A leucine on a helix of the target, a sensory transduction regulator from Anaerotignum, touches all three binding loops (CDRs) of the starting nanobody.

Target sequence: MTIRDSFLAFADKNHLPVKEKQENGTSIFSFQISGEKGKYGAYAMCLEDERMLTFFVDCNIRVEESQRKIINTYLMELNYQLKMGTFQLDPTTGDITVRACQYIFGNEAEQKFLVERVVLLCGLIADHYCHDIIKHLPE

Starting nanobody: QVQLVESGGGLVQPGGSLRLSCAASRSLDDVLIVGWYRQAPGKERESVASHLLVADPKYADSVKGRFTISRDNAKNTVYLQMNSLKPEDTAVYYCTTKEGLGRPDSWGQGTQVTVSS

Predicted structure:
């Protein structure tokens, strides 16, 4: 079973509308995650040769260049508290994302479980911390 | 659906301690966030402590260093240890659980905590 197949099974099970794009044989899915505190764009990259799912959640937070140093210190504090996933700040755009990488292996049920856990946990990380991050930005 | 029952509230003097318990009706294996909220009379419900499975516990500033959220997997129970209690901690305390995004939270009925001499 490919990682692409496992992701499509997860998306179908949850009635999740996704857009698929192929780049150099890599399937990339984009979709929206609705949380309690916001809506987040998300991307799933199915790296079949690496047997890895790379997942990103956009926190919808863009940090002005002058504030990126302060926010990076805070994000490192948050990252220290995480057991999986990582907050990242794009040094060019100032966009904050949650990133995770997960090896996908095992039988069909185990692969679907791993995909589901990565997607749900990264979405929850973004939704759980987004307001705390905003509070650290100057107003 | 998980049913949640809080216990351990009561009347305590300032500086005292209480341990709240939240018993779940079935396994918490699918629960990704556990939490405690409180609501004082005439005030909005506020988060006191929350624990996303893959992160350290998060606390309201007013309780940091005094309150500790924890979980006993064998008993399907969530706890809130409350130390150095203040009159401002007087409220009804509610346990919550969340299984994932887009699913409603589960809430208990609440337990009263009163801190008064």
């Amino acid at each position: 079973m490919t990682i692409r197949d496992s992701f499509l099974a997860f998306a179908d099970k949850n009635h999740l509308p996704v857009k698929e794009k192929q780049e150099n044989g890599t399937s990339i899915f984009s979709f929206q995650i609705s949380g309690e505190k916001g809506k987040y764009g998300a991307y799933a990259m199915c790296l079949e040769d690496e047997r890895m799912l790379t997942f990103f959640v956009d926190c919808n937070i863009r940090v002005e260049e002058s504030q990126r140093k302060i926010i990076n210190t805070y994000l490192m504090e948050l990252n220290y508290q995480l057991k999986m996933g990582t907050f990242q700040l794009d040094p060019t755009t100032g966009d904050i994302t949650v990133r995770a990488c997960q090896y996908i292996f095992g039988n069909e049920a185990e692969q679907k479980f791993l995909v589901e856990r990565v997607v749900l946990l990264c979405g929850l990380i973004a939704d759980h911390y987004c307001h705390d991050i905003i509070k650290h930005l100057p107003e | 659906q998980v049913q949640l029952v809080e216990s351990g509230g009561g009347l305590v003097q300032p500086g005292g301690s209480l341990r709240l318990s939240c018993a779940a009706s079935r396994s918490l294996d699918d629960v990704l966030i556990v939490g405690w909220y409180r609501q004082a009379p005439g005030k909005e419900r506020e988060s006191v402590a929350s624990h996303l499975l893959v992160a350290d516990p998060k606390y309201a500033d007013s309780v940091k260093g005094r309150f500790t959220i924890s979980r006993d997997n064998a008993k399907n129970t969530v706890y809130l240890q409350m130390n150095s209690l203040k009159p401002e901690d007087t409220a009804v305390y509610y346990c919550t659980t969340k299984e994932g995004l887009g699913r409603p939270d589960s809430w208990g009925q609440g337990t009263q905590v009163t801190v008064s001499s």

That leucine is the target's L124. Numbering runs sequentially along each chain and follows no antibody scheme. Every structure here is predicted, and every verdict on binding is computed from those structures, not measured. Each variant is built on the reference, the best design so far, and its swaps carry forward only if it becomes the new reference.

## Positions 54 and 102

What does V54A+G102N do to the starting design? The pair comes out far ahead in the prediction and becomes the reference. In CDR2, A54 keeps the backbone hydrogen bond to target K83 and the contact with L121, but loses M84 and I125. In CDR3, G102 only grazes target S34, whereas N102 hydrogen-bonds to the backbone of target Q32 and S34 and rests on target I33. These new bonds may drive the gain, but neither swap is tested alone here.

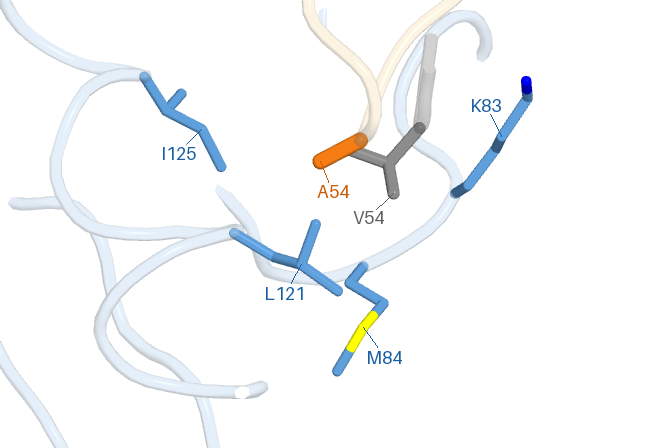
V54A beside target K83, M84, L121 and I125, with the old side chain gray, the new one orange and target residues blue. Here and below, any dashes link polar atoms that lie close in one sampled model; the text counts only contacts that most of the models share.

## Tryptophan at 101

How does L101W fare in CDR3? The prediction is essentially unchanged, so the reference stays. L101 lies against target I33, L120, G123 and L124. The larger indole keeps these, reaches F10, L16 and F31, and hydrogen-bonds to the backbone of V119 and L120. Losses elsewhere may offset this, including the bonds from binder Y37 to target E36 and from binder N102 to target Q32.

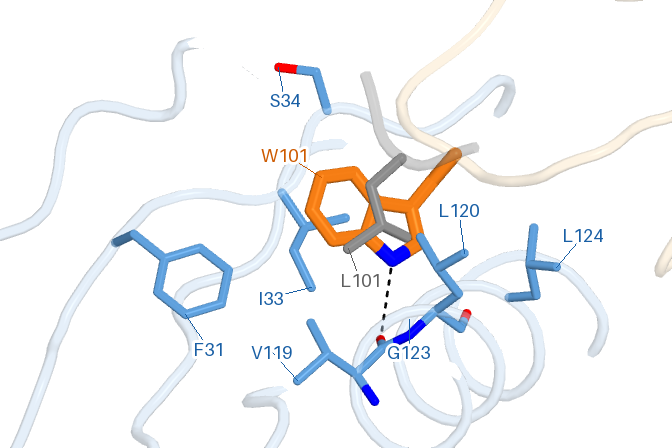
L101W with target F31, I33, S34, V119, L120, G123 and L124.

## Revisiting 54 and 102

What follows from A54W+N102L? The calculation strongly disfavors it, and no reliable bound arrangement emerges. Tryptophan may crowd the spot beside target K83 and L121, and a leucine side chain cannot make asparagine's hydrogen bonds. Either swap could be responsible.

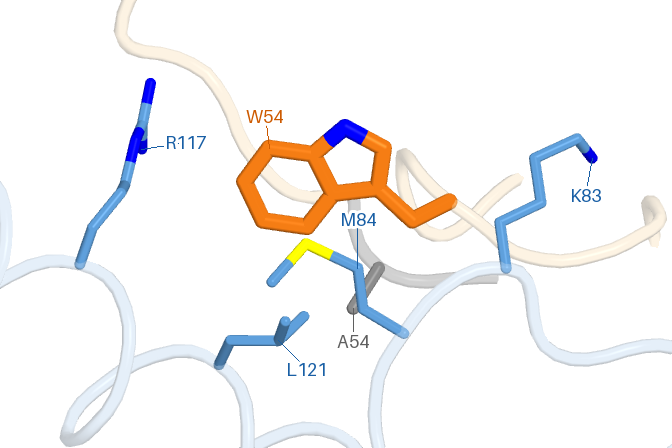
A54W near target K83, M84, R117 and L121.

## Valine at 53

What is the effect of L53V in CDR2? It is expected to hurt. L53 rests on target L121, while the shorter valine only brushes L121 and K83. The binder's Y37 and N102 also lose their bonds to target E36 and Q32, so the cost may extend beyond the swapped position.

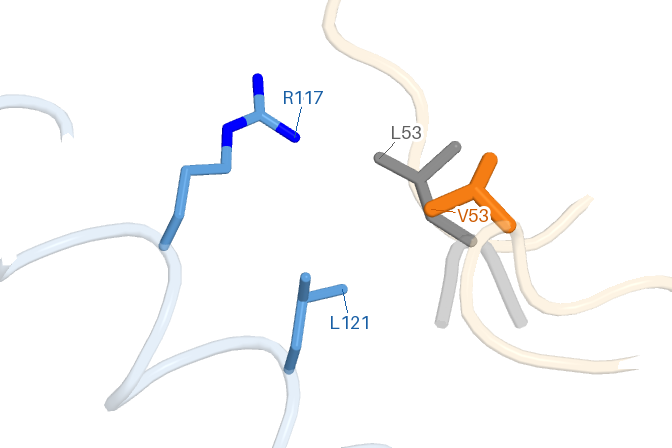
L53V near target R117 and L121.

## Tyrosine at 30

What happens with D30Y in CDR1? It is predicted to destabilize the complex severely, leaving the nanobody's placement uncertain. D30 makes only glancing contact with target R117, but its negative charge complements the arginine. A bulky, neutral ring plausibly suits that spot less well.

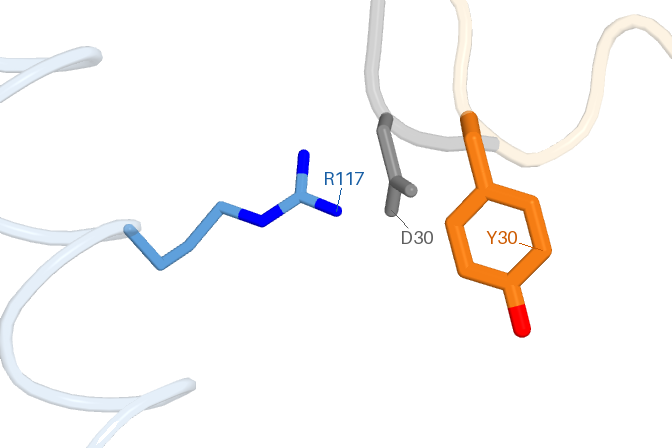
D30Y beside target R117.

## Tyrosine at 103

How does the calculation treat R103Y in CDR3? The variant falls far behind. R103 has no consistent partner on the target, and tyrosine merely skims target K13 and N14. Binder L101, however, loses contact with target G123 and L124, which suggests that the swap disturbs how the loop sits.

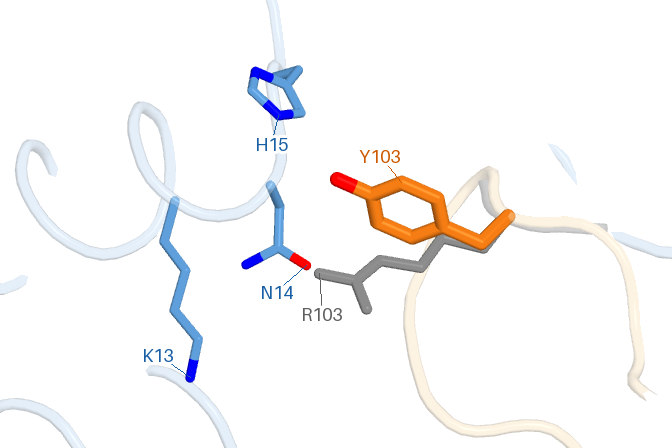
R103Y near target K13, N14 and H15.

## Isoleucine at 54

Where does A54I leave the design? It comes out far behind in the prediction. Isoleucine keeps the backbone bond to target K83 and adds M84 and I125 to alanine's contact with L121. Binder L53 loses target L121, and binder N102 its bond to target Q32. Crowding is possible, but the contacts do not readily explain so large a drop.

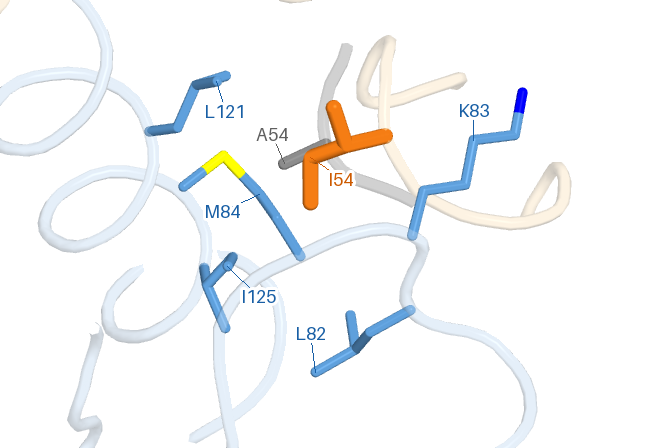
A54I with target L82, K83, M84, L121 and I125.

## Positions 53 and 101

What does L53V+L101W give? The combination is favored by the calculation and becomes the reference. V53 again touches the target only lightly. W101 extends leucine's contacts to target F10, L16, F31 and V119 and bonds to the backbone of V119 and L120. Binder N102 trades its bonds to target Q32 and S34 for one to N14, and binder L32 gains target R117 and L121.

Neither swap is predicted to help alone, so the benefit belongs to the pair. Perhaps the smaller residue in CDR2 lets the nanobody settle around the larger one in CDR3.

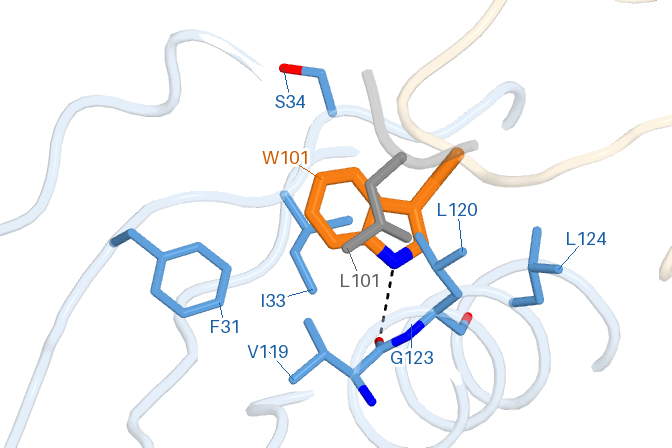
L101W with target F31, I33, S34, V119, L120, G123 and L124.

## Positions 32 and 56

What comes of L32I+D56N? These swaps are expected to hurt. In CDR1, I32 keeps target L120, L121 and L124 but loses R117, and the salt bridge from binder D30 to R117 disappears. In CDR2, N56 still touches target Q81 but lacks D56's backbone hydrogen bond to it. Both swaps look conservative, and the cost cannot be assigned to either.

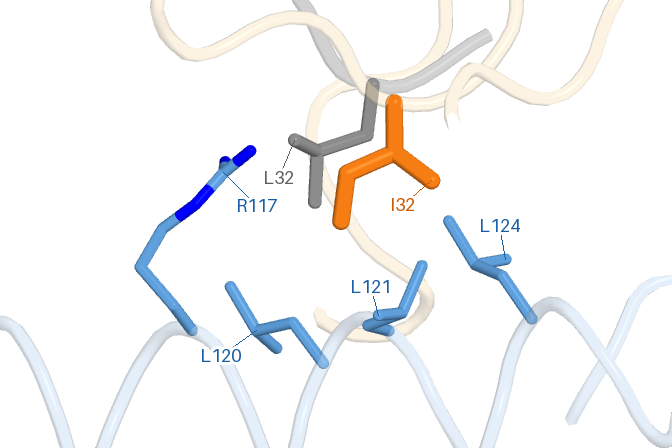
L32I with target R117, L120, L121 and L124.

## Proline at 52

How does L52P play out in CDR2? The calculation disfavors it. L52 spans target L124, I125 and H128, while proline's short, rigid ring reaches only the latter two. Binder K98 gains a salt bridge to target E36 but loses L124, and the D30 bridge to target R117 goes. Poorer coverage of the helix may contribute.

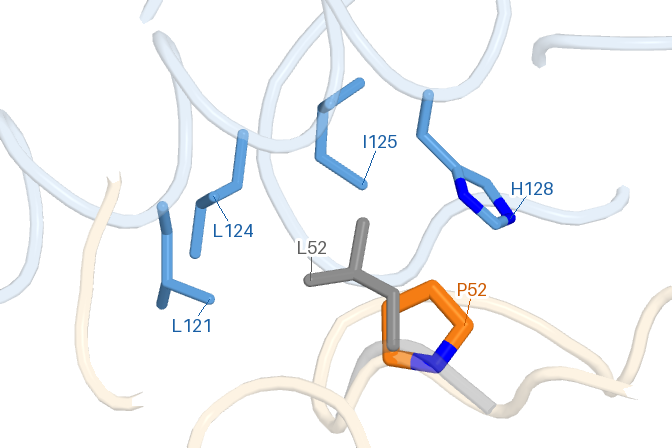
L52P with target L121, L124, I125 and H128.

## Histidine at 58

What does K58H mean for CDR2? A large destabilization of the complex is predicted. K58 lies along target H128 and Y129, hydrogen-bonds to the H128 backbone and forms a salt bridge with D132. Histidine keeps none of these reliably, probably because it is shorter and mostly uncharged.

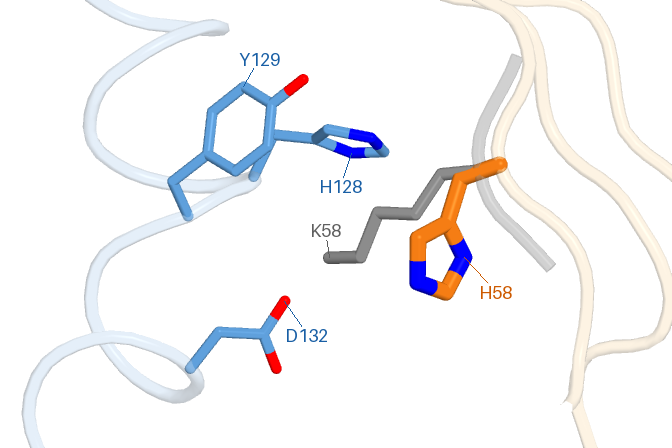
K58H near target H128, Y129 and D132.

## Glycines at 50 and 56

How does CDR2 respond to S50G+D56G? The variant comes out behind in the prediction. Position 50 loses its faint contact with target H128. G56 only grazes target Q81 and Y129, without D56's backbone bond to Q81. That loss or a floppier loop could explain the result, though the swaps are not separated.

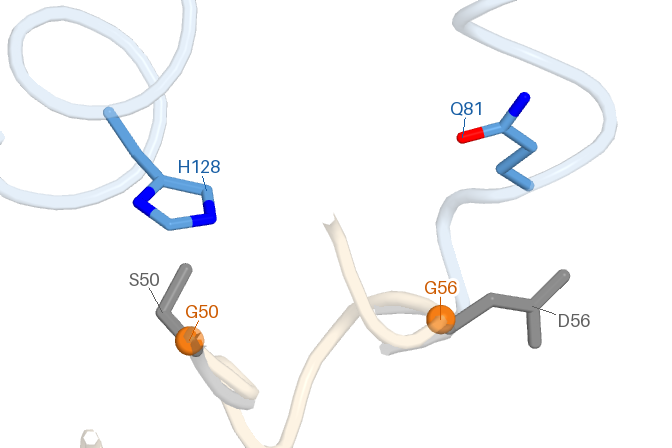
D56G and S50G near target Q81 and H128.

## Tryptophan at 52

What is the verdict on L52W? It is strongly disfavored by the calculation. Tryptophan meets the same target residues as leucine: L124, I125 and H128. Farther off, binder D30 loses its bridge to target R117 and binder W101 loses target V119, hinting that the extra bulk shifts the nanobody.

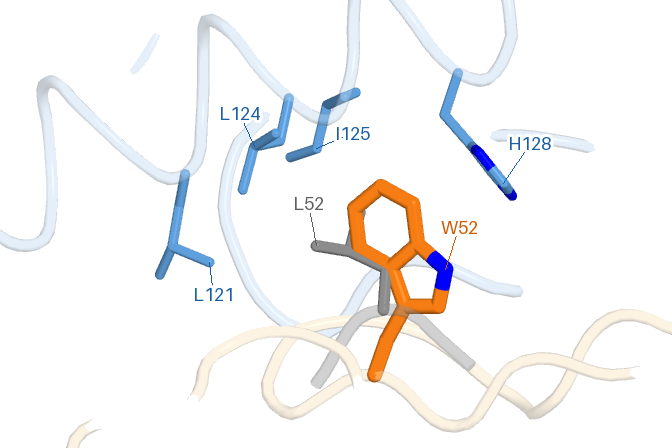
L52W with target L121, L124, I125 and H128.

## Valine at 54

What does A54V do in the current reference? It is predicted to stabilize the complex, and the variant becomes the reference. Valine keeps the backbone bond to target K83 and covers M84 and I125 as well as L121, with no losses elsewhere.

This restores the starting residue, suggesting that the early gain came from G102N, although the background has since changed. Isoleucine reaches the same partners yet fares badly beside L53 and L101, so exact size, context or both may matter.

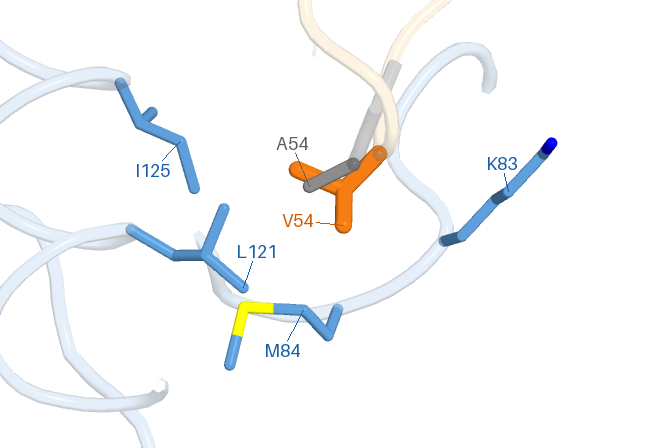
A54V with target K83, M84, L121 and I125.

## Methionine at 52

How does L52M compare? It is expected to hurt. Methionine retains target L124, I125 and H128, while binder A55 loses target Y129 and binder K98 gains a salt bridge to target E36. The contacts give no clear cause, though branched leucine may fit the helix better than a flexible chain.

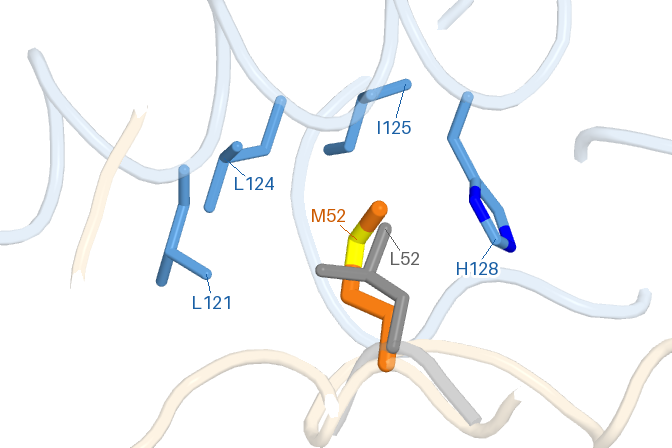
L52M with target L121, L124, I125 and H128.

## What this target wants

The best design overall is the reference reached with A54V. It differs from the start by L53V+L101W+G102N and comes out far ahead of it in the prediction, with a confidently modelled interface.

Final nanobody: QVQLVESGGGLVQPGGSLRLSCAASRSLDDVLIVGWYRQAPGKERESVASHLVVADPKYADSVKGRFTISRDNAKNTVYLQMNSLKPEDTAVYYCTTKEGWNRPDSWGQGTQVTVSS

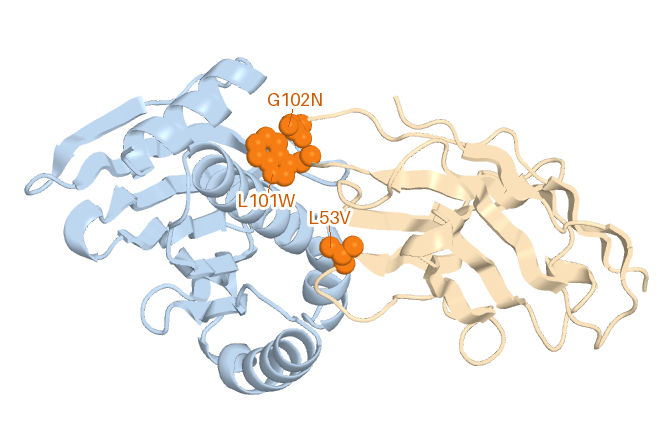
The whole final complex, with the target pale blue, the binder pale orange and side chains that differ from the start as orange spheres.

The predictions favor hydrophobic side chains over the target helix bearing L120, L121, L124 and I125, supplied by binder L32, I33, L52 and V54. Leucine leads the residues tried at 52, and valine beats alanine at 54 in the final setting. Binder W101 reaches toward target F10, L16 and F31, but is favored only together with V53.

Around this core, the predictions favor complementary polar groups: binder K58 with target D132, binder D30 with target R117, and binder N102 with target N14. Binder positions 54 and 56 add backbone bonds to target K83 and Q81.

The calculation argues against proline, methionine or tryptophan at binder position 52, anything larger than valine at 54 in the settings tried, histidine at 58, and tyrosine at 30 or 103. It favors a close fit over added bulk, with the charged partners kept in place.